# Antibody substitutions against an iron-sulfur cluster assembly accessory protein

The target is the iron-sulfur cluster assembly accessory protein of Oscillatoria sp. FACHB-1407. The binder, an antibody Fv, covers a surface made of a short helix with acidic and hydrophobic side chains, neighboring strands and loops, and part of a helix near the C terminus. Structures and outcomes alike come from a prediction model, so every effect on binding is a presumably sensible estimate and none is a measurement.

Target sequence: MIHLSHAAIHELNRLKSRHPNANSVRLAVKPGGCADLHYSLEFGESTTALEHAYQYEGIQLIVDPESLVHLKGITIDYSEDLMGGGFRFHNPNAAHSCDCGNSFVAAHATAEQ

Starting design: VH: QVQLLESGAVLARPGTSVKISCKASGFNIAIYIMHWVKQRPGQGLEWIGGNLVLLELVMYDPKFQGRVTITADTSTSTVFMELSSLRSEDTAVYYCARQKFYGFDYWGQGTLVTVSS VL: DIQMTQSPSSLSASVGDRVTITCKASQDVVYRLSWYQQKPEKAPKSLIYYAGRLQDGVPSRFSGSGSGTDYTLTISSLQPEDFATYYCLQTWDTPFTFGGGTKVEIK

Co-folded model of the target and the binder:
């Protein structure tokens, strides 16, 4: 289960308006960043057969299986603070997160066990 | 360290079934997509399918669907591939492989399956 | 199905040459493109993942690049041990598909 806060849904809908041909938002975990892995949100027109789809008000979120291993149970929020607005990731699958908030070290066996 | 050790070579007759194994060490097979890849003698690589235990996901290339079954036993850290109704064109080396960051980073040594009349 | 067209199918080059191998996908594979080296009688070995990231333990003379439908493996200075067949693989959508392979022969 992936949980989006109301604020996150609102911000995603705002960003979607800049991508009129987009049908979905792809949430992925990619290698790199200031830690091992980082989150990516991308608007797109197509999905693949193996992706999981999640429906929110005005937003179809799609996630590939490899990414979903790291994203299951995540809460995604959006907030504006003194340093500007940003998505916030509360990930139970992270052993720790980088100070930037967009990168993390996985708690699963992606660490060499 | 990560290692994938496949079962030994098999000689089989047409119309029978074979089940080969891939024993993993150094990682938890339940959280990686584990794949099977076919290579006929002198030919290229062909994806058969994959399994991700955590998500109860099994995928097959349609060319093999109906004849192939991919399973896993997490208690023994082993992935299996069973191929039924064997034909001469099933003579090949079969590799297991682990997917990480959308690539196959570790491969088994391969299992030769020979189908002869 | 996504078709992967790999070229050339074979090539001969001298030690020290720069070698370039290409894969063209029938549709955008969004960097889910990886490269493998296979020597005779051996399992494939991972070289490049996610289009351009070098696998641990792989010499830096190997590099990958590209985006969309067009991806390239480059060997900057060919060595005698680089005699092998090279394959690309897309893992964007099932069925996952390999390129047809490029056999590199060293003169």
């Amino acid at each position: 289960m992936i949980h989006l806060s109301h604020a996150a849904i609102h911000e995603l809908n705002r960003l979607k308006s800049r991508h009129p041909n987009a049908n979905s938002v792809r949430l992925a975990v990619k290698p790199g960043g200031c830690a091992d892995l980082h989150y990516s949100l991308e608007f797109g027109e197509s999905t693949t057969a193996l992706e999981h789809a999640y429906q929110y008000e005005g937003i179809q979120l799609i996630v590939d299986p490899e990414s979903l291993v790291h994203l299951k149970g995540i809460t995604i929020d959006y907030s504006e603070d003194l340093m500007g607005g940003g998505f916030r990731f509360h990930n139970p699958n992270a052993a720790h997160s980088c100070d930037c908030g967009n990168s993390f070290v996985a708690a699963h066996a992606t660490a060499e066990q | 360290q990560v290692q994938l050790l496949e079962s030994g070579a098999v000689l089989a007759r047409p119309g029978t079934s074979v089940k080969i194994s891939c024993k993993a060490s150094g990682f938890n097979i339940a959280i990686y997509i584990m794949h099977w890849v076919k290579q006929r003698p002198g030919q290229g690589l062909e994806w058969i399918g994959g399994n991700l235990v955590l998500l109860e996901l099994v995928m097959y290339d349609p060319k093999f669907q109906g004849r192939v079954t991919i399973t896993a036993d997490t208690s023994t850290s082993t992935v299996f591939m069973e191929l039924s109704s064997l034909r001469s064109e099933d003579t090949a080396v079969y590799y297991c492989a682990r997917q990480k960051f959308y690539g196959f980073d570790y491969w088994g040594q391969g299992t030769l399956v020979t189908v002869s009349s | 199905d996504i078709q992967m067209t790999q070229s050339p199918s074979s090539l001969s080059a001298s030690v020290g040459d720069r070698v370039t191998i290409t894969c063209k996908a029938s549709q955008d594979v969004v960097y889910r493109l990886s490269w493998y080296q296979q020597k005779p009688e051996k399992a494939p070995k991972s070289l490049i993942y996610y289009a351009g990231r070098l696998q641990d333990g792989v010499p830096s003379r190997f590099s990958g690049s590209g985006s969309g439908t067009d991806y390239t493996l480059t060997i900057s200075s060919l060595q005698p041990e680089d005699f092998a067949t090279y394959y690309c693989l897309q893992t964007w959508d099932t069925p996952f598909t390999f390129g047809g392979g490029t056999k590199v022969e060293i003169k």

HC and LC mark the binder's heavy and light chains, and numbering is sequential along each chain. Each step is made from, and compared with, the best design so far, called the reference.

## 1. HC L52->Y

HC L52->Y, in CDR-H2, is predicted to impair binding severely and is dropped. The leucine rests on target P65 and V69 in the short helix, whereas tyrosine yields no reliable model of the complex. The larger, more polar ring may not fit this hydrophobic patch.

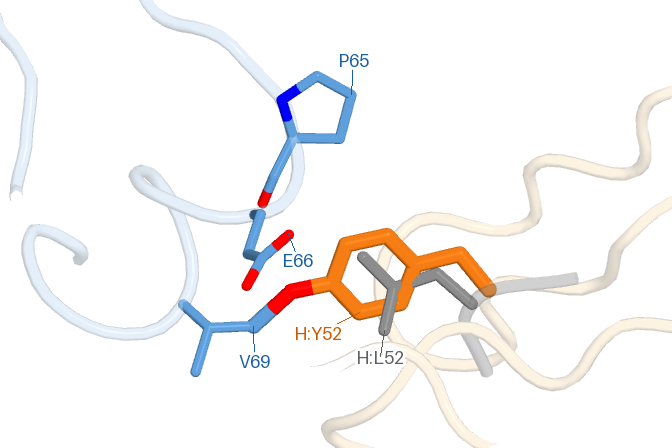
HC L52->Y beside target P65, E66 and V69, with the old side chain gray, the new one orange and target residues blue. The close-ups each come from a single predicted structure, whose polar contacts are dashed; the text follows the consensus of the predictions, so the two can differ.

## 2. HC Y102->W

HC Y102->W, in CDR-H3, is computed to be favorable and enters the reference. Tyrosine hydrogen-bonds to target D64, S67 and the V29 backbone. Tryptophan gives up the latter two bonds, keeps the one to D64 and lies against A28, K30 and D64. The backbone bond to target E66 survives. The broader indole plausibly gains more from packing than it loses in polar contacts.

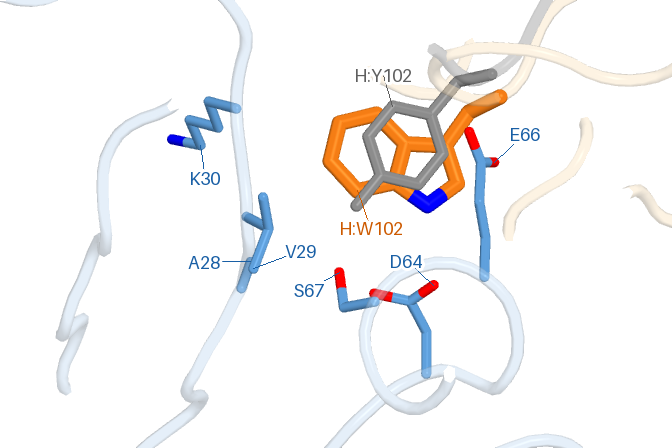
HC Y102->W among target A28, V29, K30, D64, E66 and S67.

## 3. HC L52->I + HC L57->V + HC F101->Y

This combination is far inferior by the score and is discarded. In the reference, HC L52 and L57 of CDR-H2 both touch target P65, while HC F101 of CDR-H3 covers target P31 and L37. The variant cannot be placed on the target with confidence. The two beta-branched replacements may fit the helix poorly, but their effect cannot be separated from the tyrosine's.

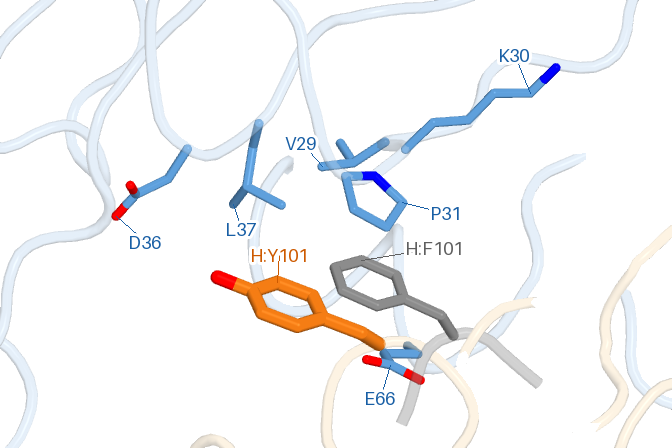
HC F101->Y near target P31, D36, L37 and E66.

## 4. HC I31->L + HC F101->H + LC T94->I

Together these substitutions are expected to help, and all three are carried forward. In CDR-H1, leucine keeps isoleucine's contacts with target V69 and H108. HC H101 loses target L37 but retains P31 and the backbone bond to E66. In CDR-L3, threonine only grazes target L50, whereas isoleucine settles against A49. HC W102 also loses target A28. The new nonpolar contact may contribute, though the gain belongs to the set.

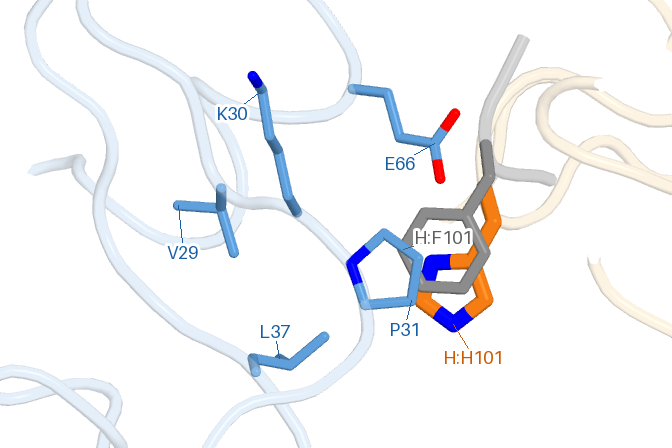
HC F101->H near target K30, P31, L37 and E66.

## 5. HC M59->S + LC Y49->I + LC R53->T

The set is computed to be strongly unfavorable, so the reference stands. HC position 59, in CDR-H2, skims target L50 with either side chain. Framework residue LC Y49 and LC R53 of CDR-L2 both lean on target P31, the arginine also hydrogen-bonding to its backbone, and neither replacement holds a stable contact. Target L50 meanwhile trades LC F96 for HC L57. Uncovering the proline is a likely cost, although it is not tested alone.

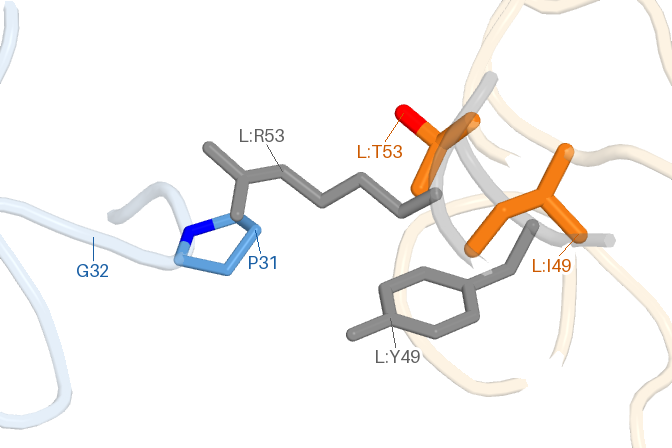
LC R53->T + LC Y49->I beside target P31 and G32.

## 6. HC R98->K

With HC R98->K, in CDR-H3, predicted binding is about the same, and arginine stays. It only brushes target E112, and lysine has no lasting contact. The swap preserves the charge and seems to disturb little.

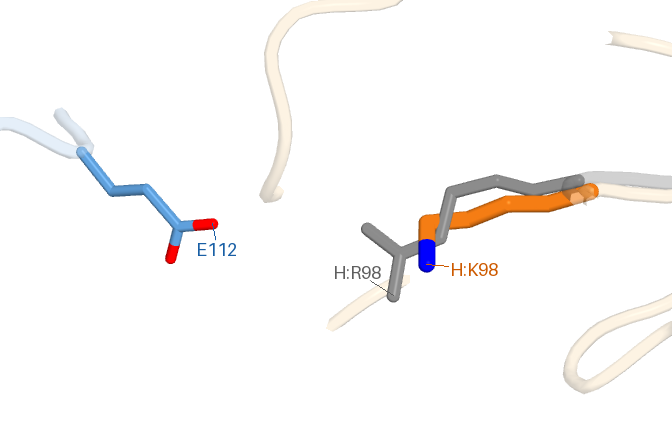
HC R98->K near target E112.

## 7. HC F27->K

HC F27->K, in CDR-H1, is expected to hurt and is not kept. Phenylalanine lies against target E112, but lysine forms no salt bridge or other stable contact in its place. That glutamate gains packing and a hydrogen bond from HC N28 while losing its packing with HC Y32. The aromatic pair may support this edge better than a flexible opposite charge does.

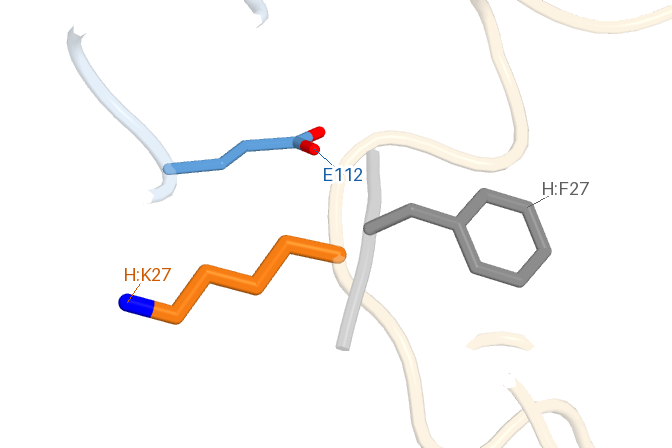
HC F27->K near target E112.

## 8. LC A51->E

LC A51->E, in CDR-L2, is predicted to improve binding and joins the reference. Neither alanine nor glutamate touches the target consistently, so the contacts do not explain the gain. A longer-range electrostatic effect or a change in loop conformation is possible.

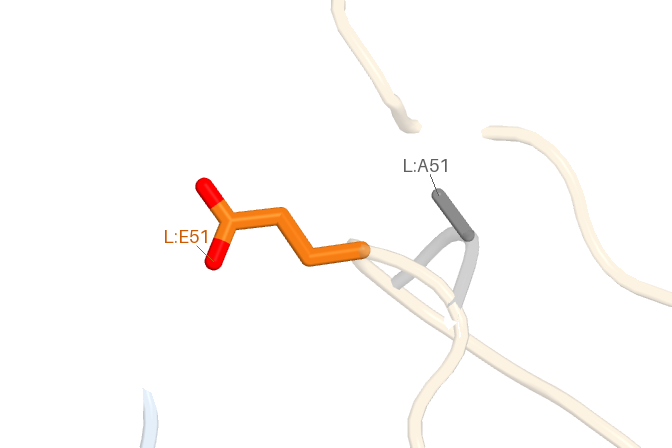
LC A51->E, with no target residue close enough to draw.

## 9. LC Y50->F

LC Y50->F, in CDR-L2, is roughly level by the score, and tyrosine remains. Removing the hydroxyl removes a hydrogen bond to target K30, but the ring still covers K30 and P31. Elsewhere, HC F27 loses its contact with target E112. Ring packing appears to matter more here than the hydrogen bond.

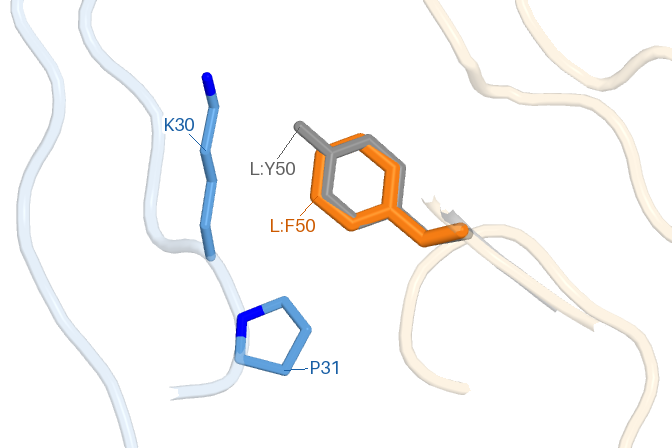
LC Y50->F beside target K30 and P31.

## 10. HC F27->N + HC L54->H + HC M59->E

These substitutions are expected to hurt greatly and are set aside. The original side chains sit against target E112, V69 and L50, respectively, while their polar replacements make only glancing contact with E112, K72 and L50. HC L31 and L52 also lose target V69, and HC L57 loses target P65, although HC I33 picks up target P65 and E66. The pattern suggests that the hydrophobic cover over the helix loosens, without singling out one substitution.

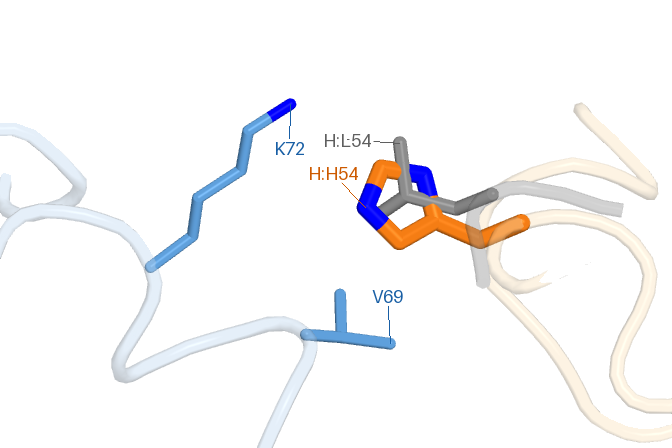
HC L54->H near target V69 and K72.

## 11. HC F27->Y + HC L55->I + LC I94->F

By the score, this variant is markedly inferior, and the reference is unchanged. HC Y27 scarcely reaches target E112, against which phenylalanine rests. HC I55, in CDR-H2, keeps leucine's contacts with target P65 and L68, and LC position 94 shifts from target A49 to L50. These modest differences do not account for so large a loss, though altered branching or added bulk could strain the fit.

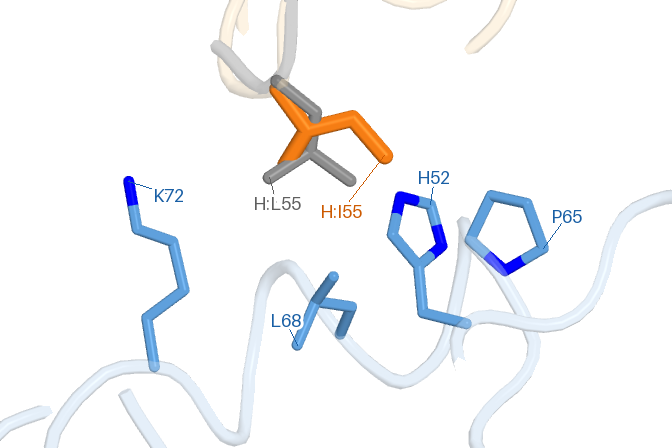
HC L55->I among target H52, P65, L68 and K72.

## 12. HC K100->Q

HC K100->Q, in CDR-H3, is computed to be about neutral and is not adopted. The lysine forms a salt bridge with target E112 in the starting design, but in the reference it merely grazes E66, as does glutamine. Its charge seems dispensable in this setting.

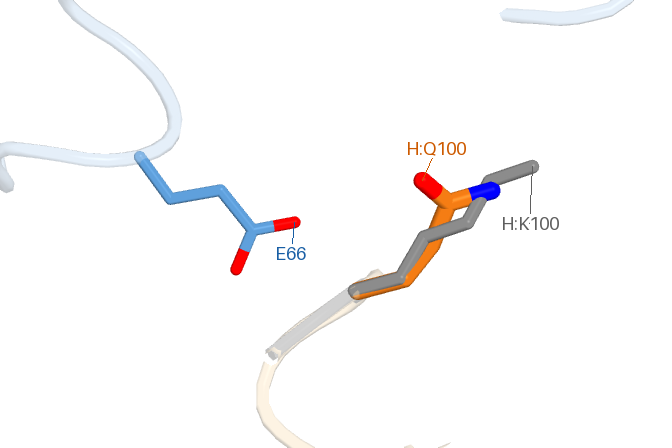
HC K100->Q near target E66.

## 13. HC H101->F + LC W92->Y + LC I94->V

The three together are predicted to impair binding, and none is retained. HC F101 regains target L37. In CDR-L3, LC Y92 keeps target T48 and replaces tryptophan's packing against R26 with hydrogen bonds to R26 and S46, while the shorter LC V94 largely withdraws from target A49. LC D93 gains a bond to the target L50 backbone, HC F27 loses target E112, and LC R32 comes close to target R26. Repulsion between those arginines and thinner packing may outweigh the added hydrogen bonds.

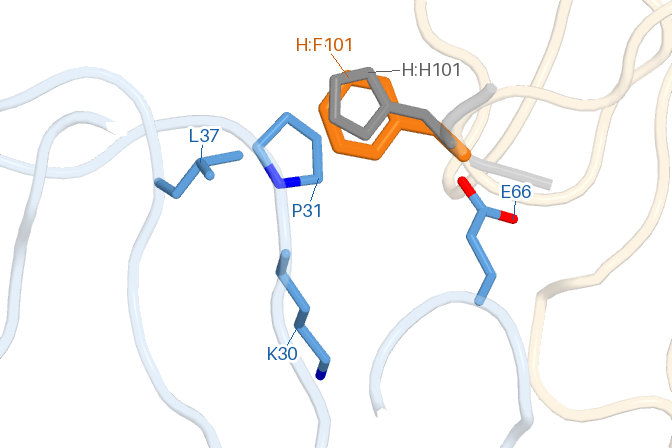
HC H101->F near target K30, P31, L37 and E66.

## 14. LC R53->K

LC R53->K is expected to make little difference, so the reference keeps arginine. Lysine loses the hydrogen bond to the target P31 backbone but still lies against the proline. A long, positively charged side chain may be enough at this position.

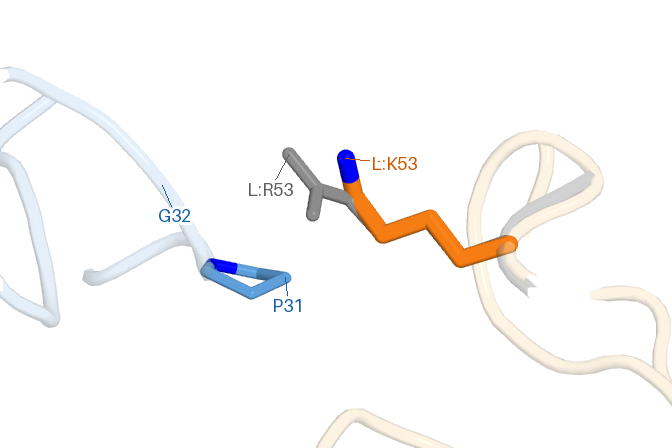
LC R53->K beside target P31 and G32.

## 15. LC I94->L

Predicted binding is essentially unchanged by LC I94->L, and isoleucine stays. Leucine keeps the contact with target A49 and adds L50. This loop apparently accepts either isomer, with no clear benefit from the extra contact.

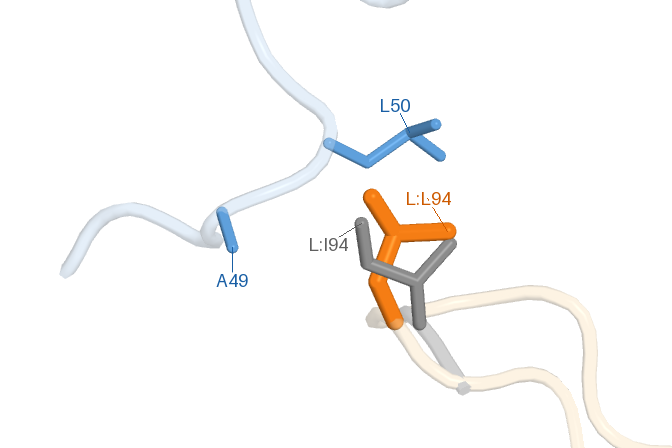
LC I94->L beside target A49 and L50.

## 16. LC R32->I

LC R32->I, in CDR-L1, is computed to be highly unfavorable and is rejected. The arginine, paired with target D64 in the starting design, only skims R26 and A28 in the reference, and isoleucine makes no stable contact. Its neighbors change more: LC Y50 loses its hydrogen bond to target K30 and LC R53 its packing against target P31, while LC E51 gains a salt bridge with target K30. The arginine may therefore act indirectly, by positioning CDR-L2.

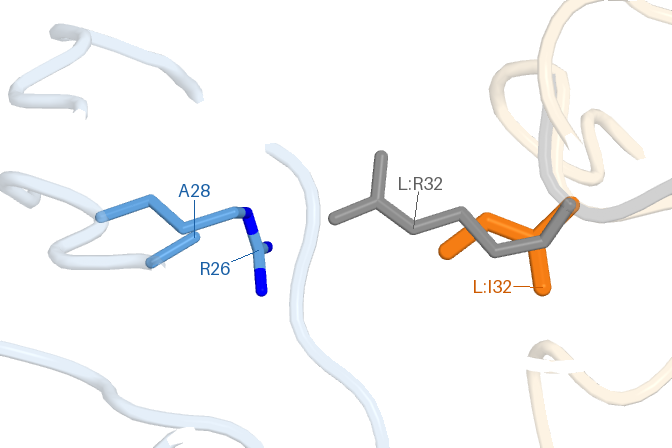
LC R32->I near target R26 and A28.

## The final design

The best design is the reference established in step 8, carrying HC I31->L + HC F101->H + HC Y102->W + LC A51->E + LC T94->I. It is far superior to the start by the score, and its interface is predicted with confidence.

Final sequence: VH: QVQLLESGAVLARPGTSVKISCKASGFNIALYIMHWVKQRPGQGLEWIGGNLVLLELVMYDPKFQGRVTITADTSTSTVFMELSSLRSEDTAVYYCARQKHWGFDYWGQGTLVTVSS VL: DIQMTQSPSSLSASVGDRVTITCKASQDVVYRLSWYQQKPEKAPKSLIYYEGRLQDGVPSRFSGSGSGTDYTLTISSLQPEDFATYYCLQTWDIPFTFGGGTKVEIK

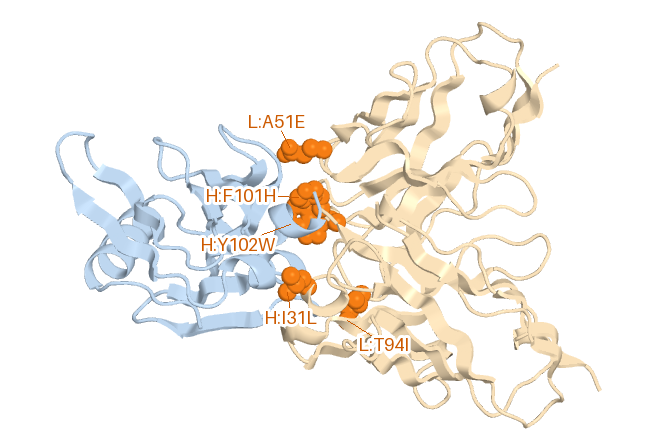
The whole final complex, with the target pale blue, the binder pale orange and side chains that differ from the start as orange spheres.

## What this target wants from a binder

The predictions favor an aliphatic cover over target P65, L68 and V69, supplied by leucines at HC 31, 52, 54, 55 and 57. Beside it, target D64 and E66 take hydrogen bonds from HC Q99, HC W102 and the CDR-H3 backbone. Tryptophan is preferred to tyrosine at HC 102, while histidine at HC 101 is supported only in combination.

Around target K30 and P31, the favored arrangement has an aromatic ring at LC 50 and arginine or lysine at LC 53. Arginine at LC 32 and glutamate at LC 51 are preferred despite little or no direct contact. LC W92, D93 and F96, with isoleucine or leucine at LC 94, cover the target loop from T48 to L50, and the rings of HC F27 and Y32 meet target E112.

The predictions argue against tyrosine at HC 52, lysine at HC 27 and isoleucine at LC 32. They also disfavor combinations that uncover target P31 or replace CDR-H2 leucines with polar or beta-branched residues. Overall, preserving well-fitted packing looks more useful than adding hydrogen bonds.